User: My target is Mycobacterium molybdopterin synthase catalytic subunit 2: MTSAGTGPDGVTAVYHDAVVRAAIEAAPIDVGRYQQLADNPAAGALVTFVGAVRDHDRGRRVVALEYSAHPIAQAVLGRVAGDVAHAHRGVCGIAAAHRVGRLDVGEVALCVVVAAEHRRQAFGACRALVEAVKRDLPVWKLQVFTDSENEWVGAP

My starting minibinder is: MLIIEVVKVSENRYNVYVYNEDGELLMEMEGLTEEDLEEAIEELKEFLIEWYGDPDFKIIRIR

Computed backbone of the complex, before any changes:
Amino acid sequence: MTSAGTGPDGVTAVYHDAVVRAAIEAAPIDVGRYQQLADNPAAGALVTFVGAVRDHDRGRRVVALEYSAHPIAQAVLGRVAGDVAHAHRGVCGIAAAHRVGRLDVGEVALCVVVAAEHRRQAFGACRALVEAVKRDLPVWKLQVFTDSENEWVGAP
Amino acid sequence: MLIIEVVKVSENRYNVYVYNEDGELLMEMEGLTEEDLEEAIEELKEFLIEWYGDPDFKIIRIR
Repeated sequence: MTSAGTGPDGVTAVYHDAVVRAAIEAAPIDVGRYQQLADNPAAGALVTFVGAVRDHDRGRRVVALEYSAHPIAQAVLGRVAGDVAHAHRGVCGIAAAHRVGRLDVGEVALCVVVAAEHRRQAFGACRALVEAVKRDLPVWKLQVFTDSENEWVGAP
Repeated sequence: MLIIEVVKVSENRYNVYVYNEDGELLMEMEGLTEEDLEEAIEELKEFLIEWYGDPDFKIIRIR
């Protein structure tokens, strides 16, 4: 997986066997579904991170967000998930999604689920993937505030 | 304020959930034993501090 890319005939890239799903989702993310996708008979632990839309940012009340993504965002998500799986021994399942489109307060913008043989491996990989998404995933958000001012900002 | 719930799900098996004040799930860890709990909660707090600044925590042990 970590050496895979799109072949000459355009077949889907293979990132790492543990990466079950890495998706840019236009529909609401179902966290339970992502937990089921990542879960694995070999896992002793499952760790989930949820990045939800908050009702405040920088002291201002947020009403909604809109996310957009660069066309390569799904490939980037798959690559960073694969890199994390490769770097963390015992990881046996990863399912990750970033939402695009309009999100209301409380909706899920980012979901990362990691299954691993032991809790420390699952948590370490989950933390690493969340940080890699913040660093590398090319997404942007526009925040809608109650004080009638909108502001376009980069990814979290 | 973030709420950390520690739930015993079976003999020597625990899940940990983190919620915000609005009841929204932020993190979940499954597959913990009693001896894992202290370290797992400390690592979890360290991560949450990085993401949310320096939130207050309330730890609730359910069972």

How does it sit?

Model: The binder's third strand pairs with the target's strand through backbone hydrogen bonds to target Leu46, Thr48 and Val50. Its helix lies against a target helix, with binder Glu39 and Glu43 meeting target Arg119 and Arg120, and binder Phe47 and Trp51 covering a hydrophobic patch around target Phe49 and Val130. All structures and binding effects here are computed estimates, untested by experiment.

User: Evaluate how the binder replacement E39K compares with the starting design.

Model: It probably underperforms by a wide margin. Glu39, on the binder's helix, forms salt bridges with target Arg119 and Arg120, whereas the lysine candidate has no reliable pose. Repulsion between positive charges is the likely cause.

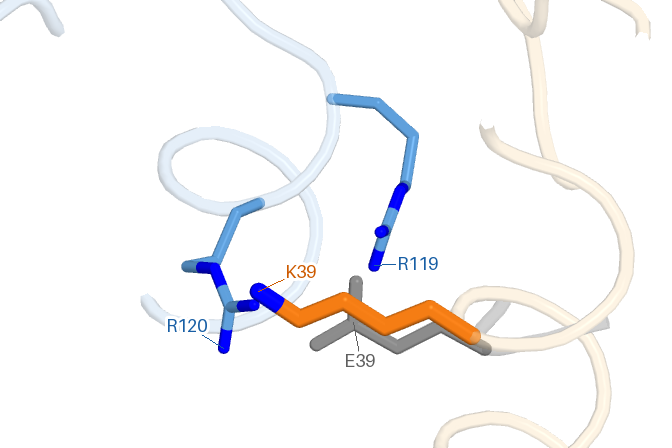
E39K overlaid on the earlier pose near target Arg119 and Arg120, with the old side chain gray, the new one orange and target residues blue. Here and below, any dashes link polar atoms that lie close in one sampled model; the text follows the consensus of the predictions, so the two can differ.

User: Is L44R an upgrade?

Model: No, a large predicted downgrade. Helix residue Leu44 only grazes target Phe123, yet arginine leaves the binder without a dependable placement. A charge may suit this hydrophobic spot poorly, or disturb the binder's own packing.

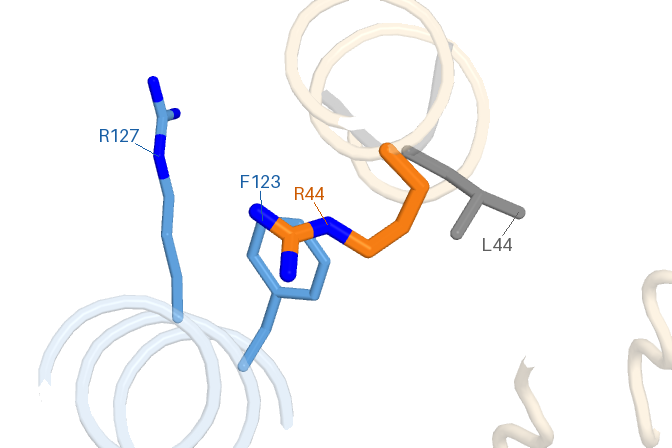
L44R overlaid on the earlier pose near target Phe123 and Arg127.

User: Suppose someone swapped in A40S. Would that help binding?

Model: No, a downgrade is expected. Ala40, in the helix, rests against target Arg119. Serine hydrogen-bonds to that arginine, and binder Met29 gains contact with target Phe123, but these may not repay the cost of burying a hydroxyl.

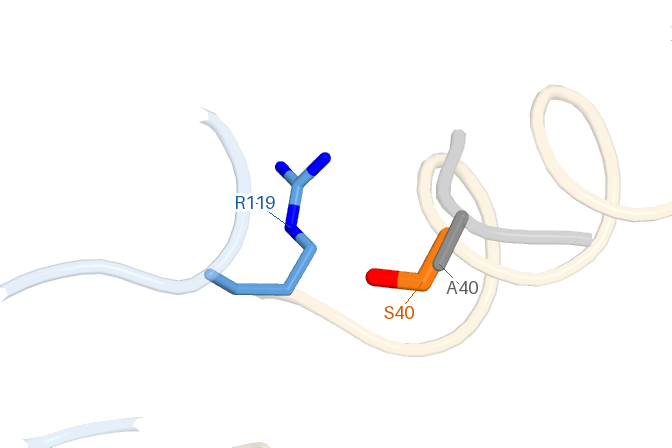
A40S beside target Arg119.

User: Evaluate L32F against the current lead.

Model: It probably underperforms. Leucine and phenylalanine at this strand position both lean on target Arg119, and binder Met29 again reaches target Phe123. The contacts don't explain the loss.

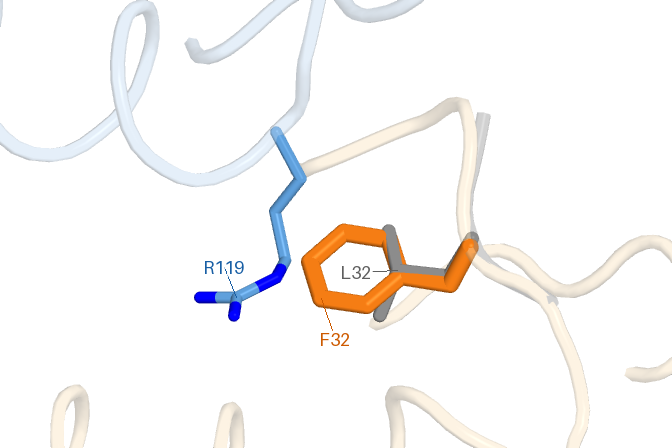
L32F beside target Arg119.

User: Is E50Y an upgrade?

Model: No, more of a predicted sidegrade. Helix residue Glu50 pairs with target Arg127 but sits near the like-charged target Glu131. Tyrosine gives up both attraction and repulsion and lies against Glu131, so the effects may cancel.

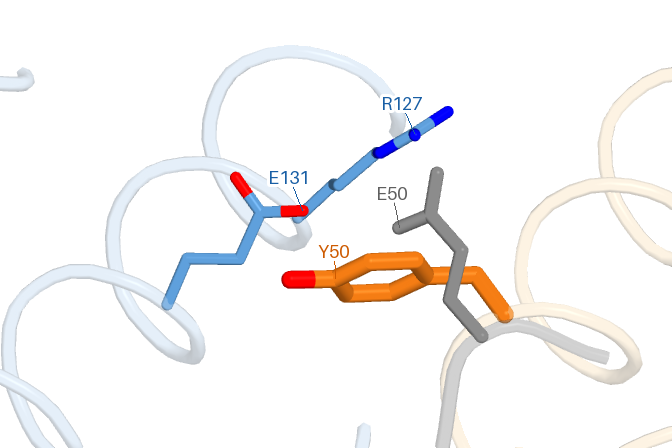
E50Y with target Arg127 and Glu131.

User: Suppose F47A went in. Would binding improve?

Model: No, the prediction is a steep downgrade. Phe47 extends from the helix onto target Phe49, Phe123, Arg127 and Val130. With alanine no convincing pose emerges, presumably because a methyl group leaves that patch uncovered.

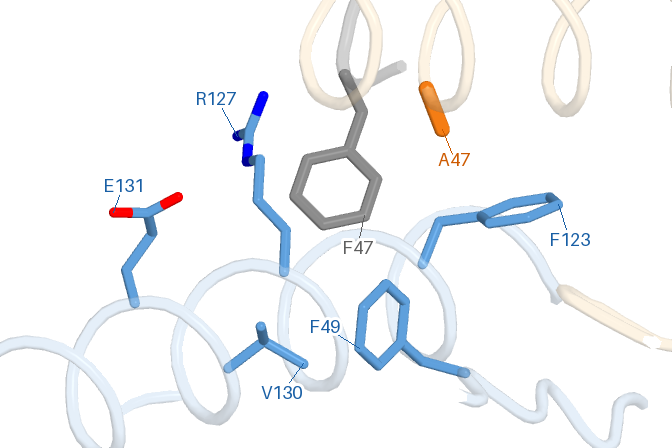
F47A with target Phe49, Phe123, Arg127, Val130 and Glu131.

User: How does F47R compare with the current lead?

Model: It probably falls short. The binder adopts a different pose, where Arg47 forms a salt bridge with target Glu66, touches target Leu142 and sits near the like-charged target Arg102. This suggests the original patch is inhospitable to a positive charge.

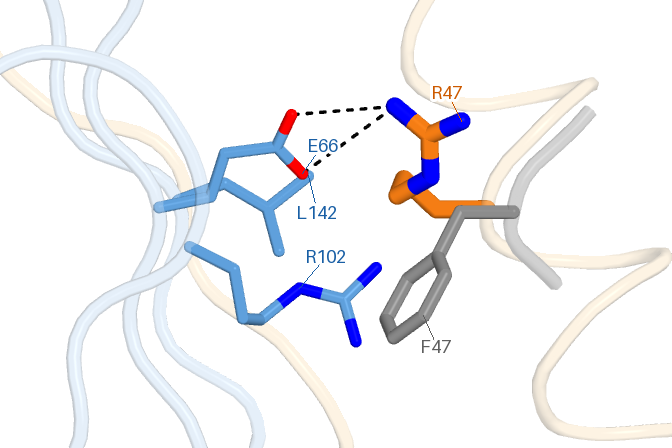
F47R with target Glu66, Arg102 and Leu142, the old binder overlaid on the new pose.

User: Is F47L an upgrade?

Model: Yes, a predicted upgrade, and this candidate becomes the current lead. Leucine keeps target Phe123 and Arg127 while releasing Phe49 and Val130. Binder Leu25, Met29 and Trp51 gain contact with target Val50, Phe123 and Arg127, respectively. Binder Met27 and Glu43 leave target Phe123, and Trp51 leaves target Lys134. A smaller but still substantial hydrophobic side chain may let the surfaces settle together better.

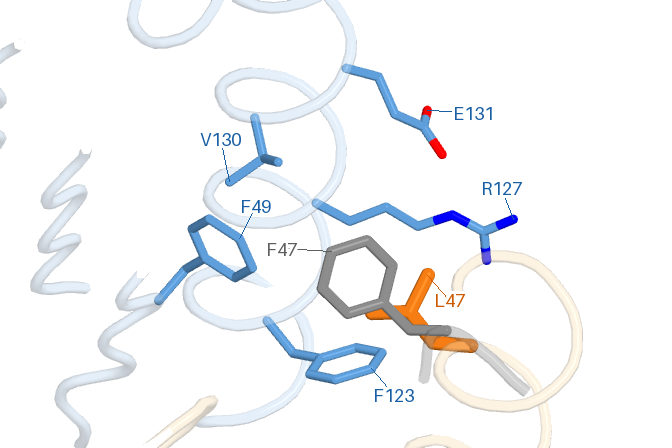
F47L with target Phe49, Phe123, Arg127, Val130 and Glu131.

User: Suppose L32Q were added. Would that be an upgrade?

Model: No, a large downgrade in predicted binding. Leu32 nestles against target Arg119, which glutamine hardly reaches. Given the phenylalanine result, this position seems to want both leucine's nonpolar character and its shape.

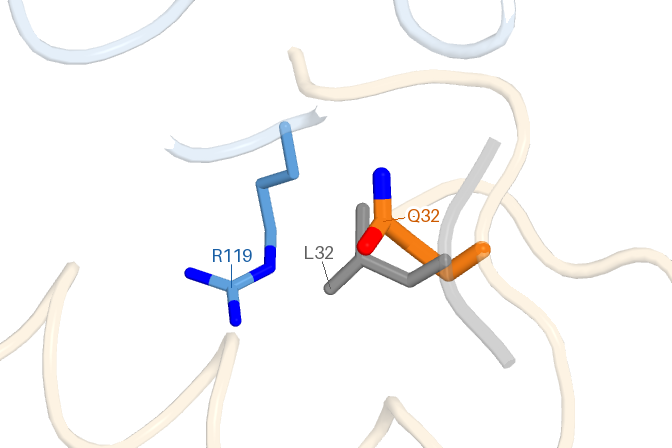
L32Q beside target Arg119.

User: Evaluate D36H.

Model: It probably trails the current lead by far. Asp36, on the helix, makes a salt bridge with target Arg119, and the histidine candidate lacks a trustworthy pose. As at position 39, negative charge appears important.

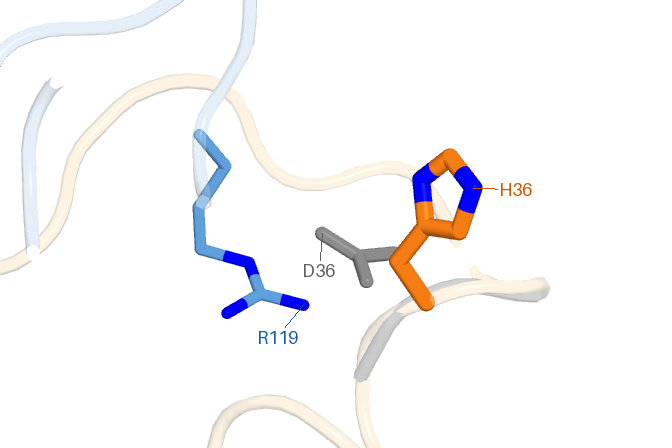
D36H overlaid on the earlier pose near target Arg119.

User: Is L25M an upgrade?

Model: No, a modelled downgrade. Loop residue Leu25 sits against target Val50, while methionine only brushes it. The flexible, unbranched chain may fill that spot less snugly.

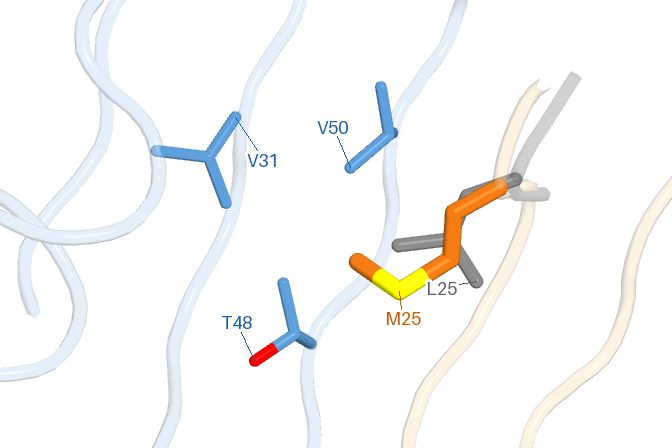
L25M with target Val31, Thr48 and Val50.

User: Suppose someone swapped in E30R. Would binding benefit?

Model: Yes, an upgrade is expected, so it joins F47L in the current lead. This strand position keeps its backbone hydrogen bond with target Leu46 but trades packing against that residue for a hydrogen bond to target Gln35. Binder Glu43 regains target Phe123, while binder Glu39 loses its salt bridge with target Arg119. Arginine's long reach to Gln35 plausibly contributes to the gain.

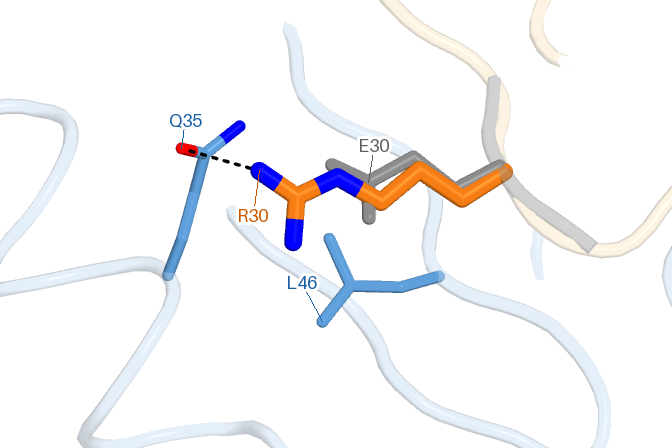
E30R with target Gln35 and Leu46.

User: Evaluate D22N against the current lead.

Model: It probably matches it, so the lead stays. Loop residue Asp22 lies near the like-charged target Asp55, whereas asparagine has no lasting target contact. The pose shifts: binder Leu25 and Leu26 exchange target Val50 for backbone hydrogen bonds to Gln35 and Thr48, and binder Met27 leaves target Phe49. Removing the repulsion brings no apparent net benefit.

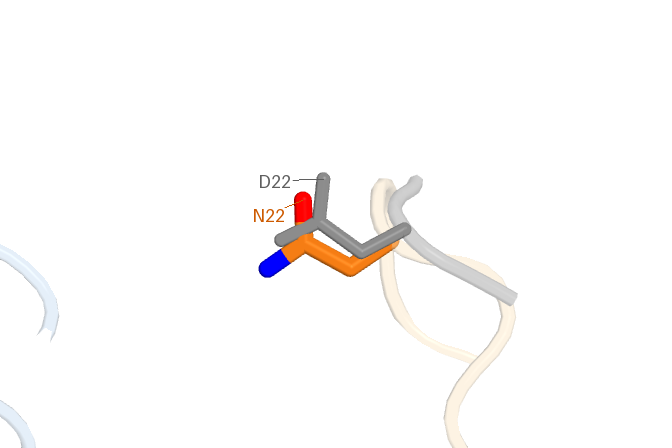
D22N, with the old binder overlaid on the new pose and no target residue close enough to draw.

User: Is E24H an upgrade?

Model: No, a predicted sidegrade. Glu24, in the same loop, skims target Ala52, Val53, Val105 and Gly106, and histidine holds no steady contact. Binder Leu25 and Leu26 shift as in the previous candidate, and binder Asp22 moves away from target Asp55. Glu24 seems to contribute little.

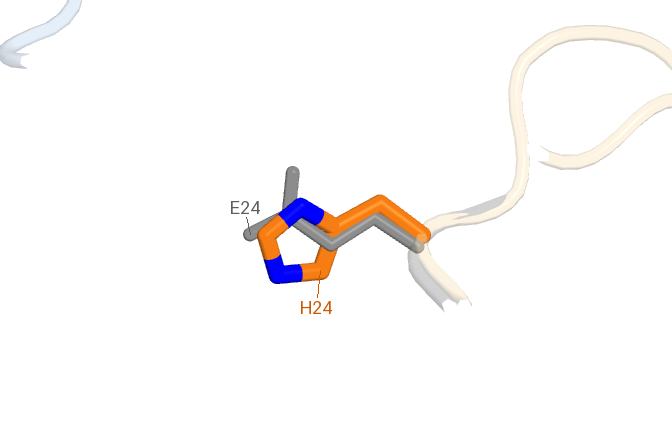
E24H, with the old binder overlaid on the new pose and no target residue within drawing range.

User: Suppose W51Y went in. Would that be an upgrade?

Model: No, the prediction is more of a wash. Helix residue Trp51 covers target Phe49, Arg127, Val130 and Glu131, hydrogen-bonding to the last. Tyrosine keeps Phe49 and Val130 and exchanges the others for target Gly51, Leu110 and Lys134. Binder Glu39 and Glu46 gain salt bridges with target Arg119 and Arg127, and binder Met27 regains target Phe123. However, binder Leu25 loses target Val50 and binder Arg30 loses target Gln35. Either aromatic ring appears to serve.

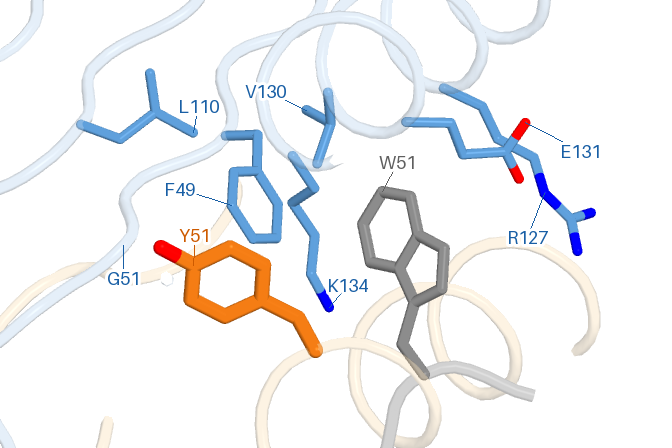
W51Y with target Phe49, Gly51, Leu110, Arg127, Val130, Glu131 and Lys134.

User: How does E43D compare?

Model: It probably ties with the current lead, which stays. Both acids at this helix position pair with target Arg119 and touch target Phe123. Binder Asp36 and Glu39 add contacts with Arg119, while binder Leu25 loses target Val50. With the charge preserved, the shorter chain seems tolerable.

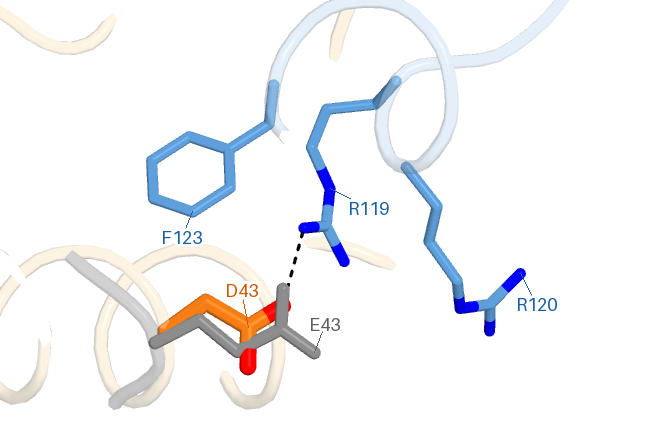
E43D with target Arg119, Arg120 and Phe123.

User: Which design comes out best?

Model: The one carrying F47L+E30R, which is predicted to bind far better than the start and has a confidently modelled interface: MLIIEVVKVSENRYNVYVYNEDGELLMEMRGLTEEDLEEAIEELKELLIEWYGDPDFKIIRIR

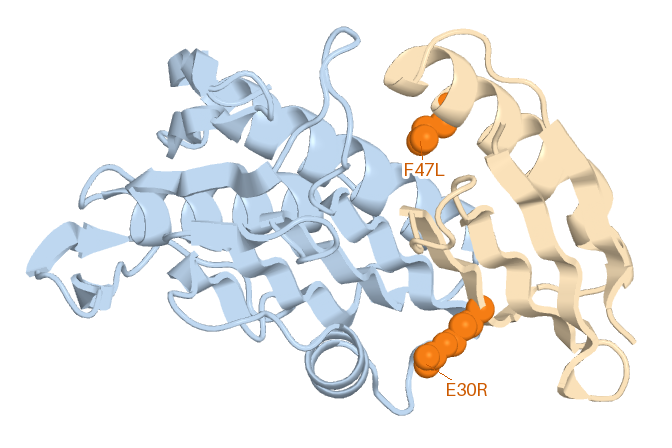
The final complex, with the target pale blue, the binder pale orange and the side chains that differ from the start as orange spheres.

User: What does this target want from a binder?

Model: The predictions favor a strand that pairs with target Leu46, Thr48 and Val50, with arginine at binder position 30 reaching target Gln35. They favor acids at binder positions 36, 39 and 43, facing target Arg119 and Arg120, with leucine at 32 and alanine at 40 against Arg119.

For the hydrophobic surface, they favor leucines at binder 44 and 47 against target Phe123, leucine at 25 against target Val50, and tryptophan or tyrosine at 51 over target Phe49 and Val130. Binder positions 22, 24 and 50 tolerate the replacements tried.

They argue against removing the negative charge at 36 or reversing it at 39, placing arginine at 44 or 47, shrinking 47 to alanine, and making 32 or 40 polar. Even hydrophobic swaps, such as phenylalanine at 32 or methionine at 25, can lower predicted binding.